Designing a nanobody against RecX

Target, the regulatory protein RecX from Pasteurellaceae (possibly one domain of it): MGFLDGLGKLAGAAMNEIKEAGERSKVYKQEMLDKSDYELARIFKRDNSLSPIRAGAALQELKSRGYNQDEIKEMVRNA

Starting nanobody: QVQLQESGGGLVQAGGSLRLSCAASGSTFIPNIMGWYRQAPGKLRELVAAIRVGGRTTYADSVKGRFTISRDNAKNTVYLQMNSLKAEDTAVYYCNAHLGYGPSSQLYWGQGTQVTVSS

Backbone model:
């Protein structure tokens, strides 16, 4: 990446986008607490490409519930 | 119809211990997973510990070595033994239970019990 004014503006915009992503992640994590295991697997499967932060929150909640990677993989396949 | 009732919360000095209990009533099925979450003022609800019907446990890093989760499947009850309590453990503790698998799965929450750790 270059320097100059453009680099400074890019760095500032990237930091703002990181902060906004962090806030969205917190909101999504709260949302997932009330979802069933099936709903979480469906969210991850559906949203993985369109809303990676939301899909990531669903995956994190499944992990928090004690499912391992193989179990989650199977749950997602069957959702 | 399924109800979860937490008990055992209260005020305790730092370094002390508490044991939380949560009984699931209104179901003839053993929950697949029972767990404890907590929410401190101004913070998000977070996992503390979870235990599967087969006995496998998961703990948040912040409580490993201090808290122990266990369950009594005959009573559909989950316990959280909390030792070496710290001020940062102050929160409302919520029990939850998962019944069923796949599309028929259901998630239930208790109403919460306050744990306050004073220095």
């Amino acid at each position: 990446m270059g320097f100059l004014d453009g680099l400074g503006k890019l760095a500032g915009a990237a930091m703002n986008e990181i902060k906004e992503a962090g806030e969205r992640s917190k909101v999504y994590k709260q949302e997932m607490l009330d979802k069933s295991d099936y709903e979480l697997a469906r969210i991850f499967k559906r949203d993985n490409s369109l809303s990676p932060i939301r899909a990531g929150a669903a995956l994190q909640e499944l992990k928090s519930r004690g499912y391992n990677q193989d179990e989650i993989k199977e749950m997602v396949r069957n959702a | 119809q399924v109800q979860l009732q937490e008990s055992g919360g209260g005020l305790v000095q730092a370094g002390g211990s508490l044991r939380l209990s949560c009984a699931a009533s209104g179901s003839t099925f053993i929950p697949n997973i029972m767990g404890w979450y907590r929410q401190a003022p101004g913070k998000l609800r977070e996992l503390v510990a979870a235990i599967r019907v087969g006995g496998r446990t998961t703990y948040a890093d912040s409580v490993k070595g201090r808290f122990t989760i266990s369950r009594d499947n005959a009573k559909n009850t989950v316990y959280l033994q909390m030792n070496s309590l710290k001020a940062e453990d102050t929160a409302v503790y919520y029990c939850n239970a998962h019944l069923g698998y796949g599309p028929s799965s259901q998630l239930y929450w208790g109403q919460g019990t306050q744990v306050t750790v004073s220095s």

The site includes helical target residues such as Leu33, Asp34, Asp37, Tyr38, Arg65 and Glu71, and loop residues Lys35, Ser36 and Gly66 to Asn68. Numbering is sequential along each chain, not an antibody scheme. All structures and binding changes are computed, and none is confirmed by measurement.

Each variant mutates the parent sequence, meaning the best nanobody so far. The starting design has no reliable pose on the target.

Variant 1. Judge p.Ser105Thr with p.Leu107Lys, both in CDR3: does binding drop? Result: yes, it is predicted to drop. Neither design docks convincingly, so contacts cannot explain the loss, and neither mutation can be singled out. Both are discarded.

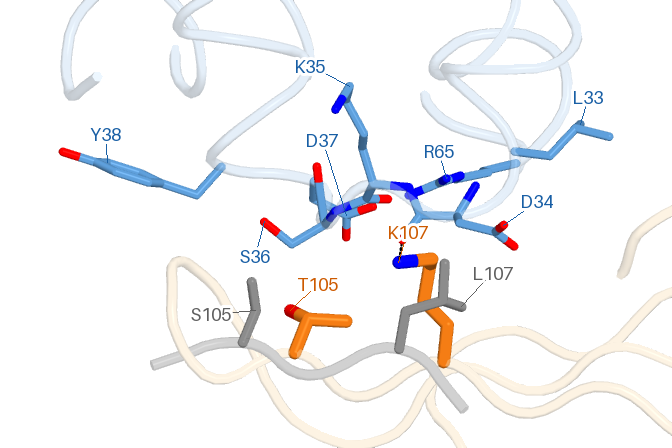
Binder p.Ser105Thr and p.Leu107Lys near target Asp34, Tyr38 and Arg65, with old side chains gray, new ones orange and target residues blue. Here and below, any dashes link polar atoms that lie close in one sampled model; the text goes by what most predictions agree on, which may be fewer bonds.

Variant 2. May I ask whether p.Ala50Leu in CDR2 with p.Leu107Tyr in CDR3 is bad news for binding? Result: neither good nor bad, by prediction. There is still no dependable pose to interpret, and the parent sequence stays.

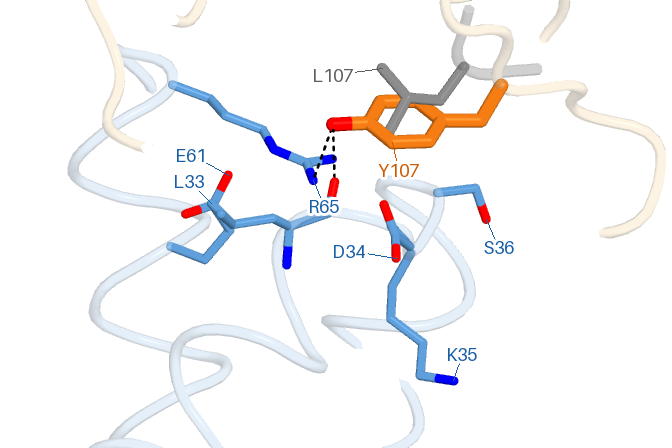
Binder p.Leu107Tyr near target Asp34, Glu61 and Arg65.

Variant 3. Can I order p.His98Thr in CDR3 without worrying about losing binding? Result: yes, predicted binding improves. A credible pose now appears, with Thr98 grazing target Asp37 and Tyr67. The smaller side chain may let the binder settle where a histidine ring would not fit. The mutation is kept.

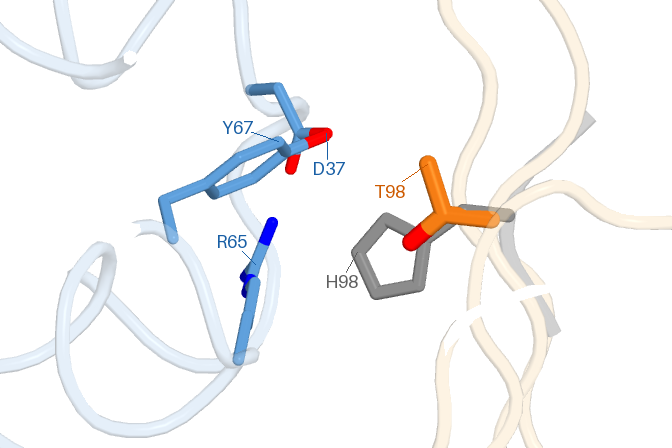
Binder p.His98Thr near target Asp37, Arg65 and Tyr67.

Variant 4. Does p.Phe29Ser in CDR1 make a weaker or stronger partner? Result: apparently neither, as modelled. Neither residue makes lasting contact with the target. Elsewhere, binder Arg56 loses its hydrogen bond to the target's Gly66 backbone, at no evident cost. The parent sequence stays.

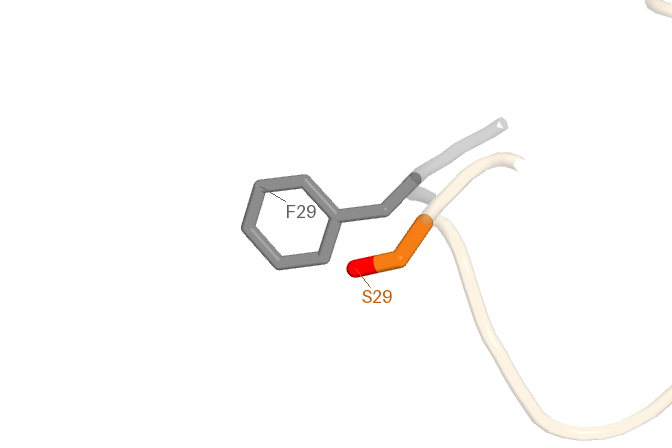
Binder p.Phe29Ser, with no target residue close enough to draw.

Variant 5. Judge p.Phe29Ser combined with p.Arg52Val in CDR2: does binding drop? Result: no, predicted binding climbs. Binder Arg52 lies against target Tyr67 and forms a salt bridge with Glu71, whereas Val52 only brushes target Gly66. Position 29 still makes no steady contact and is neutral when mutated alone, so p.Arg52Val probably drives the gain. The contacts do not explain it, though immobilizing and dehydrating an arginine can cost more than a salt bridge repays. Both mutations are kept.

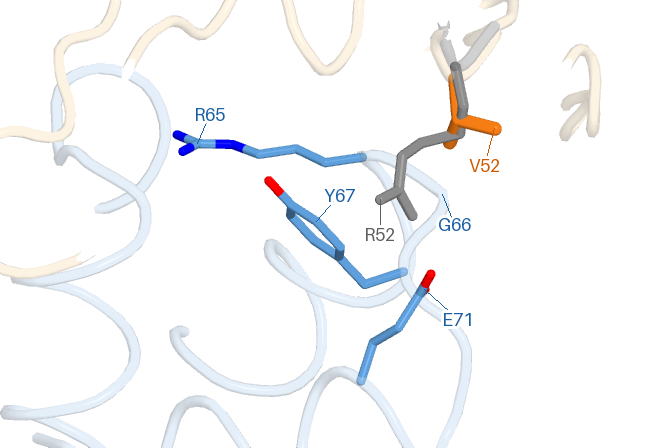
Binder p.Arg52Val near target Gly66, Tyr67 and Glu71.

Variant 6. May I ask whether p.Ser105Lys in CDR3 is bad news? Result: yes, very bad news for predicted binding. Binder Ser105 hydrogen-bonds to the backbone of target Tyr38, and with lysine no reliable pose remains. A long, charged chain probably cannot replace a hydroxyl at such close range. Serine stays.

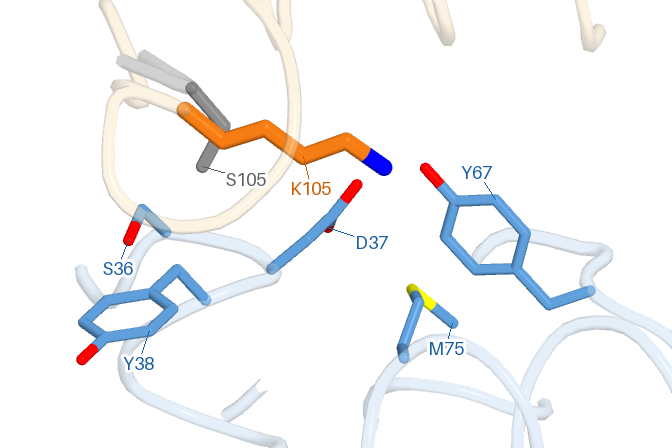
Binder p.Ser105Lys near target Ser36, Asp37 and Tyr38.

Variant 7. Can I order p.Ser105Pro without risking binding? Result: no, binding is expected to fall sharply. Proline is compact but has neither a hydroxyl nor a backbone NH to offer target Tyr38, and it constrains the loop. The pose becomes uncertain, suggesting that small size alone is insufficient. Serine stays again.

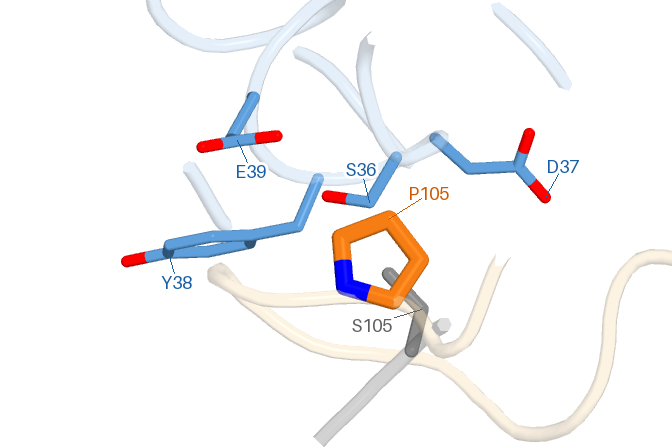
Binder p.Ser105Pro, laid onto the parent's pose, near target Ser36 to Glu39.

Variant 8. Does p.Leu107Asn in CDR3 make a weaker or stronger partner? Result: much weaker, the prediction suggests. Binder Leu107 rests against target Asp34 and Arg65, while the asparagine variant has no convincing placement. Charged residues also have nonpolar carbon stems, which leucine may cover better than a polar amide does. The mutation is discarded.

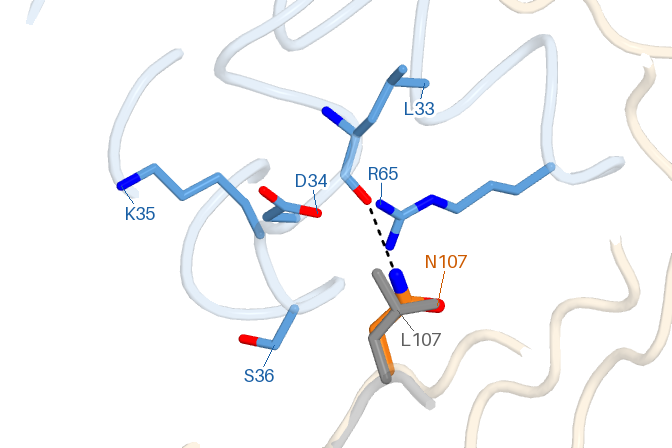
Binder p.Leu107Asn near target Asp34, Lys35 and Arg65.

Variant 9. Judge p.Leu107Gly: does binding drop? Result: yes, computed binding drops steeply. Glycine removes the side chain that meets target Asp34 and Arg65, and the docking is no longer dependable. Lost packing, a looser loop or both could be responsible. Leucine stays.

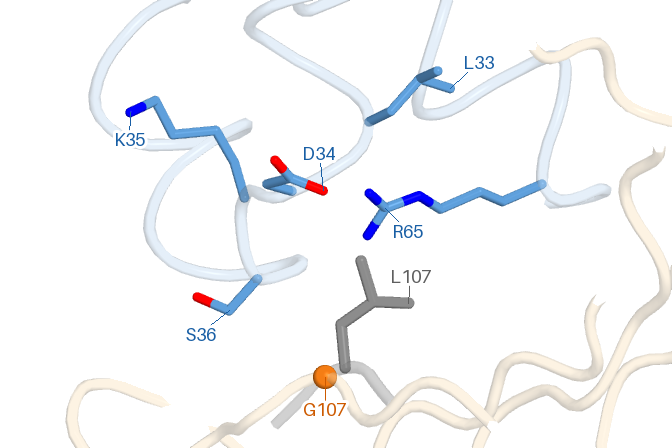
Binder p.Leu107Gly near target Asp34, Lys35 and Arg65.

Variant 10. Is p.Ala50Leu in CDR2 with p.Tyr101Asp in CDR3 bad news? Result: yes, predicted binding is far worse. In the parent, Ala50 sits against target Arg65 and Tyr101 hydrogen-bonds to target Asn78; the variant has no trustworthy pose. Leucine may crowd the interface, or aspartate may fall short of Asn78. Neither is isolated, and variant 2 cannot clear leucine, since it pairs it with another mutation in a parent lacking a reliable pose. Both are discarded.

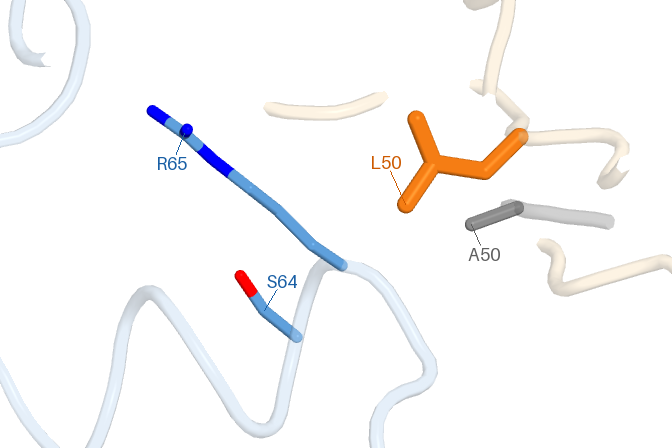
Binder p.Ala50Leu near target Ser64 and Arg65.

Variant 11. Can I order p.Leu107Asp without losing binding? Result: no, predicted binding drops. The nanobody takes a different pose, trading leucine's contacts with target Asp34 and Arg65 for a salt bridge to target Arg24. Repulsion from Asp34 may disfavor the earlier arrangement, and the new ion pair does not appear to compensate. The parent sequence stays.

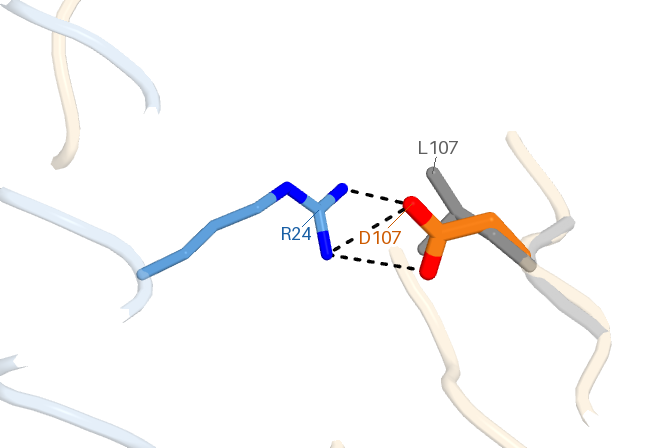
Binder p.Leu107Asp near target Arg24, with the old binder laid onto the new pose.

Variant 12. Does p.Thr58Val in CDR2 make a weaker or stronger partner? Result: stronger, as modelled. Binder Thr58 only skims target Lys63, Ser64 and Gly66, while Val58 settles against Gly66. Replacing a hydroxyl with a methyl preserves the branched shape and may suit the surface that glycine leaves open. Binder Ser105 also gains a hydrogen bond to target Ser36. The mutation is kept.

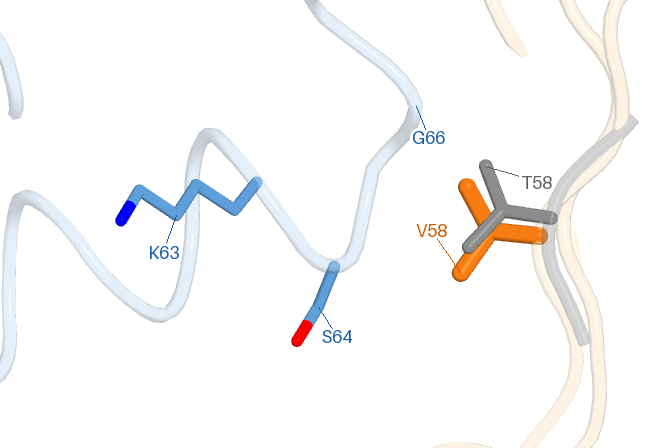
Binder p.Thr58Val near target Lys63, Ser64 and Gly66.

Variant 13. Judge p.Gly102Arg in CDR3: does binding drop? Result: yes, a large drop is predicted. Binder Gly102 lightly touches target Tyr38, and the arginine variant cannot be placed reliably. There may be no room here for a long, charged side chain. Glycine stays.

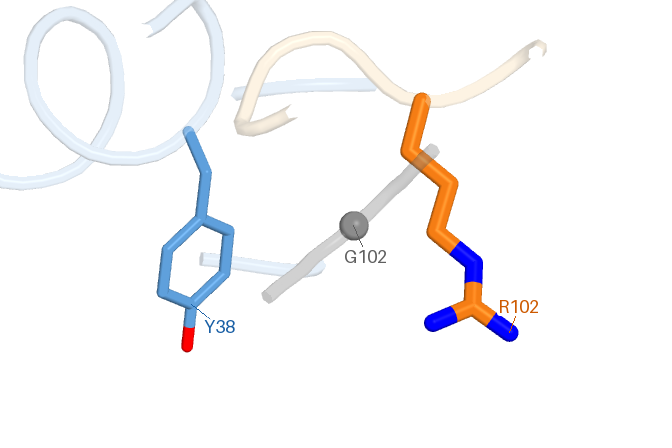
Binder p.Gly102Arg, laid onto the parent's pose, near target Tyr38.

Variant 14. May I ask whether p.Leu107Tyr alone is bad news? Result: yes, computed binding suffers badly. Leucine now contacts target Asp34, Lys35 and Arg65, and tyrosine leaves no credible pose, perhaps because its ring is too bulky. The neutral outcome of variant 2 may simply reflect a parent with no settled interface to lose. Leucine stays.

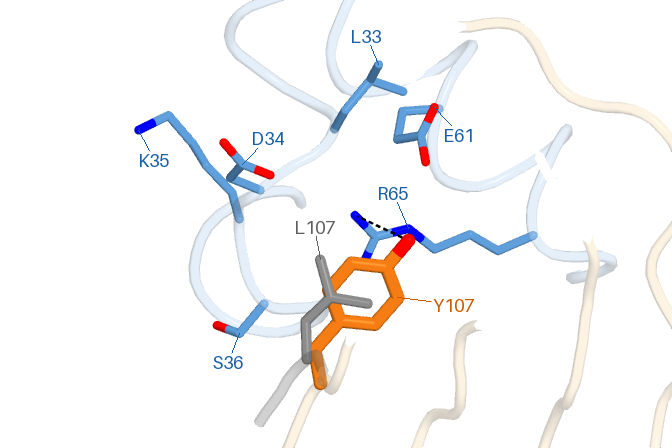
Binder p.Leu107Tyr near target Asp34, Lys35 and Arg65.

Variant 15. Can I order p.Ile33Gln in CDR1 without worrying about binding? Result: yes, binding is predicted to improve greatly. Both side chains lie against target Arg65 and Tyr67, and binder Val52 gains packing with Tyr67. Glutamine's flexible stem and polar tip may suit these partly polar neighbors, but the contacts do not fully explain so large a gain. The mutation is kept.

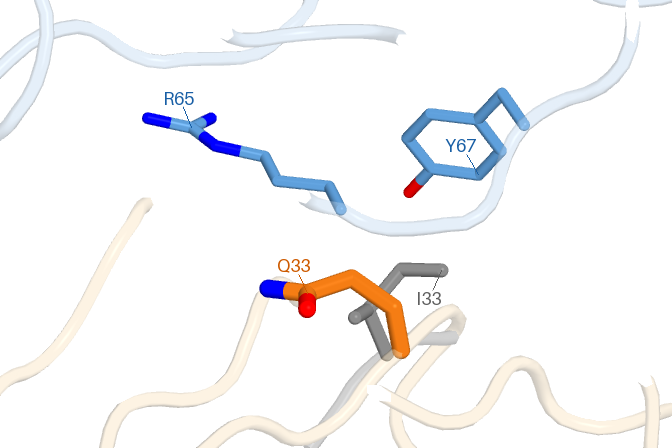
Binder p.Ile33Gln near target Arg65 and Tyr67.

Variant 16. Does p.Gly102Ala make a weaker or stronger partner? Result: apparently neither, by prediction. The added methyl turns a glancing contact with target Tyr38 into packing, but binder Val58 loses its packing against target Gly66, and the two effects may cancel. The parent sequence stays.

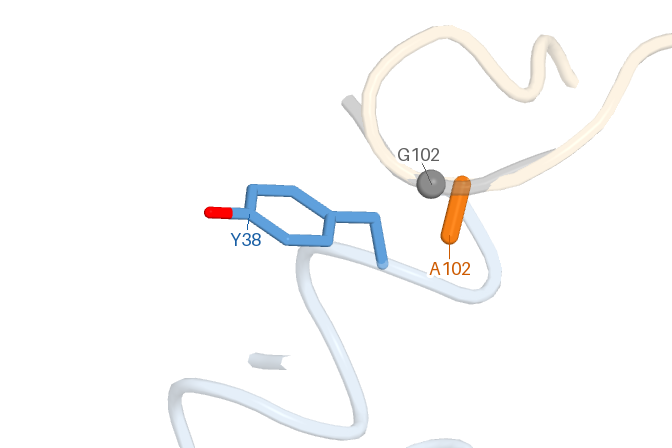
Binder p.Gly102Ala near target Tyr38.

The best design is variant 15, which is predicted to bind far better than the start. It carries p.Phe29Ser, p.Ile33Gln, p.Arg52Val, p.Thr58Val and p.His98Thr.

Final sequence: QVQLQESGGGLVQAGGSLRLSCAASGSTSIPNQMGWYRQAPGKLRELVAAIVVGGRTVYADSVKGRFTISRDNAKNTVYLQMNSLKAEDTAVYYCNATLGYGPSSQLYWGQGTQVTVSS

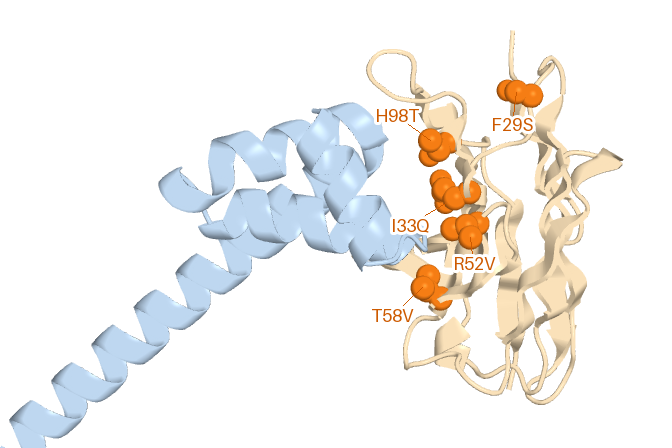
The final complex, with the target pale blue, the binder pale orange and side chains that differ from the start as orange spheres.

What does this target want from a binder? The predictions favor close packing by modest side chains around target Arg65, Gly66 and Tyr67, supplied by binder Gln33, Ala50, Val52 and Val58. Beside them, binder Arg56 hydrogen-bonds to the target's Gly66 backbone and pairs with Glu71.

Along target Asp34 to Tyr38, they favor a compact threonine at binder position 98, a small hydrogen-bonding serine at 105 and a medium aliphatic leucine at 107. Binder Pro103 rests against target Tyr38, and binder position 102 accepts glycine or alanine.

The framework also contributes in the model, although no variant tests it. Binder Tyr37, Arg45 and Trp109 surround target Leu33 and hydrogen-bond to target Glu61, Gln30 and Asp34 respectively, while binder Leu44 and Leu47 add packing.

In the binder, the predictions argue against lysine or proline at 105, arginine at 102, asparagine, glycine, aspartate or tyrosine at 107, and Leu50 combined with Asp101. Despite the site's many charges, they favor a good fit over an extra salt bridge.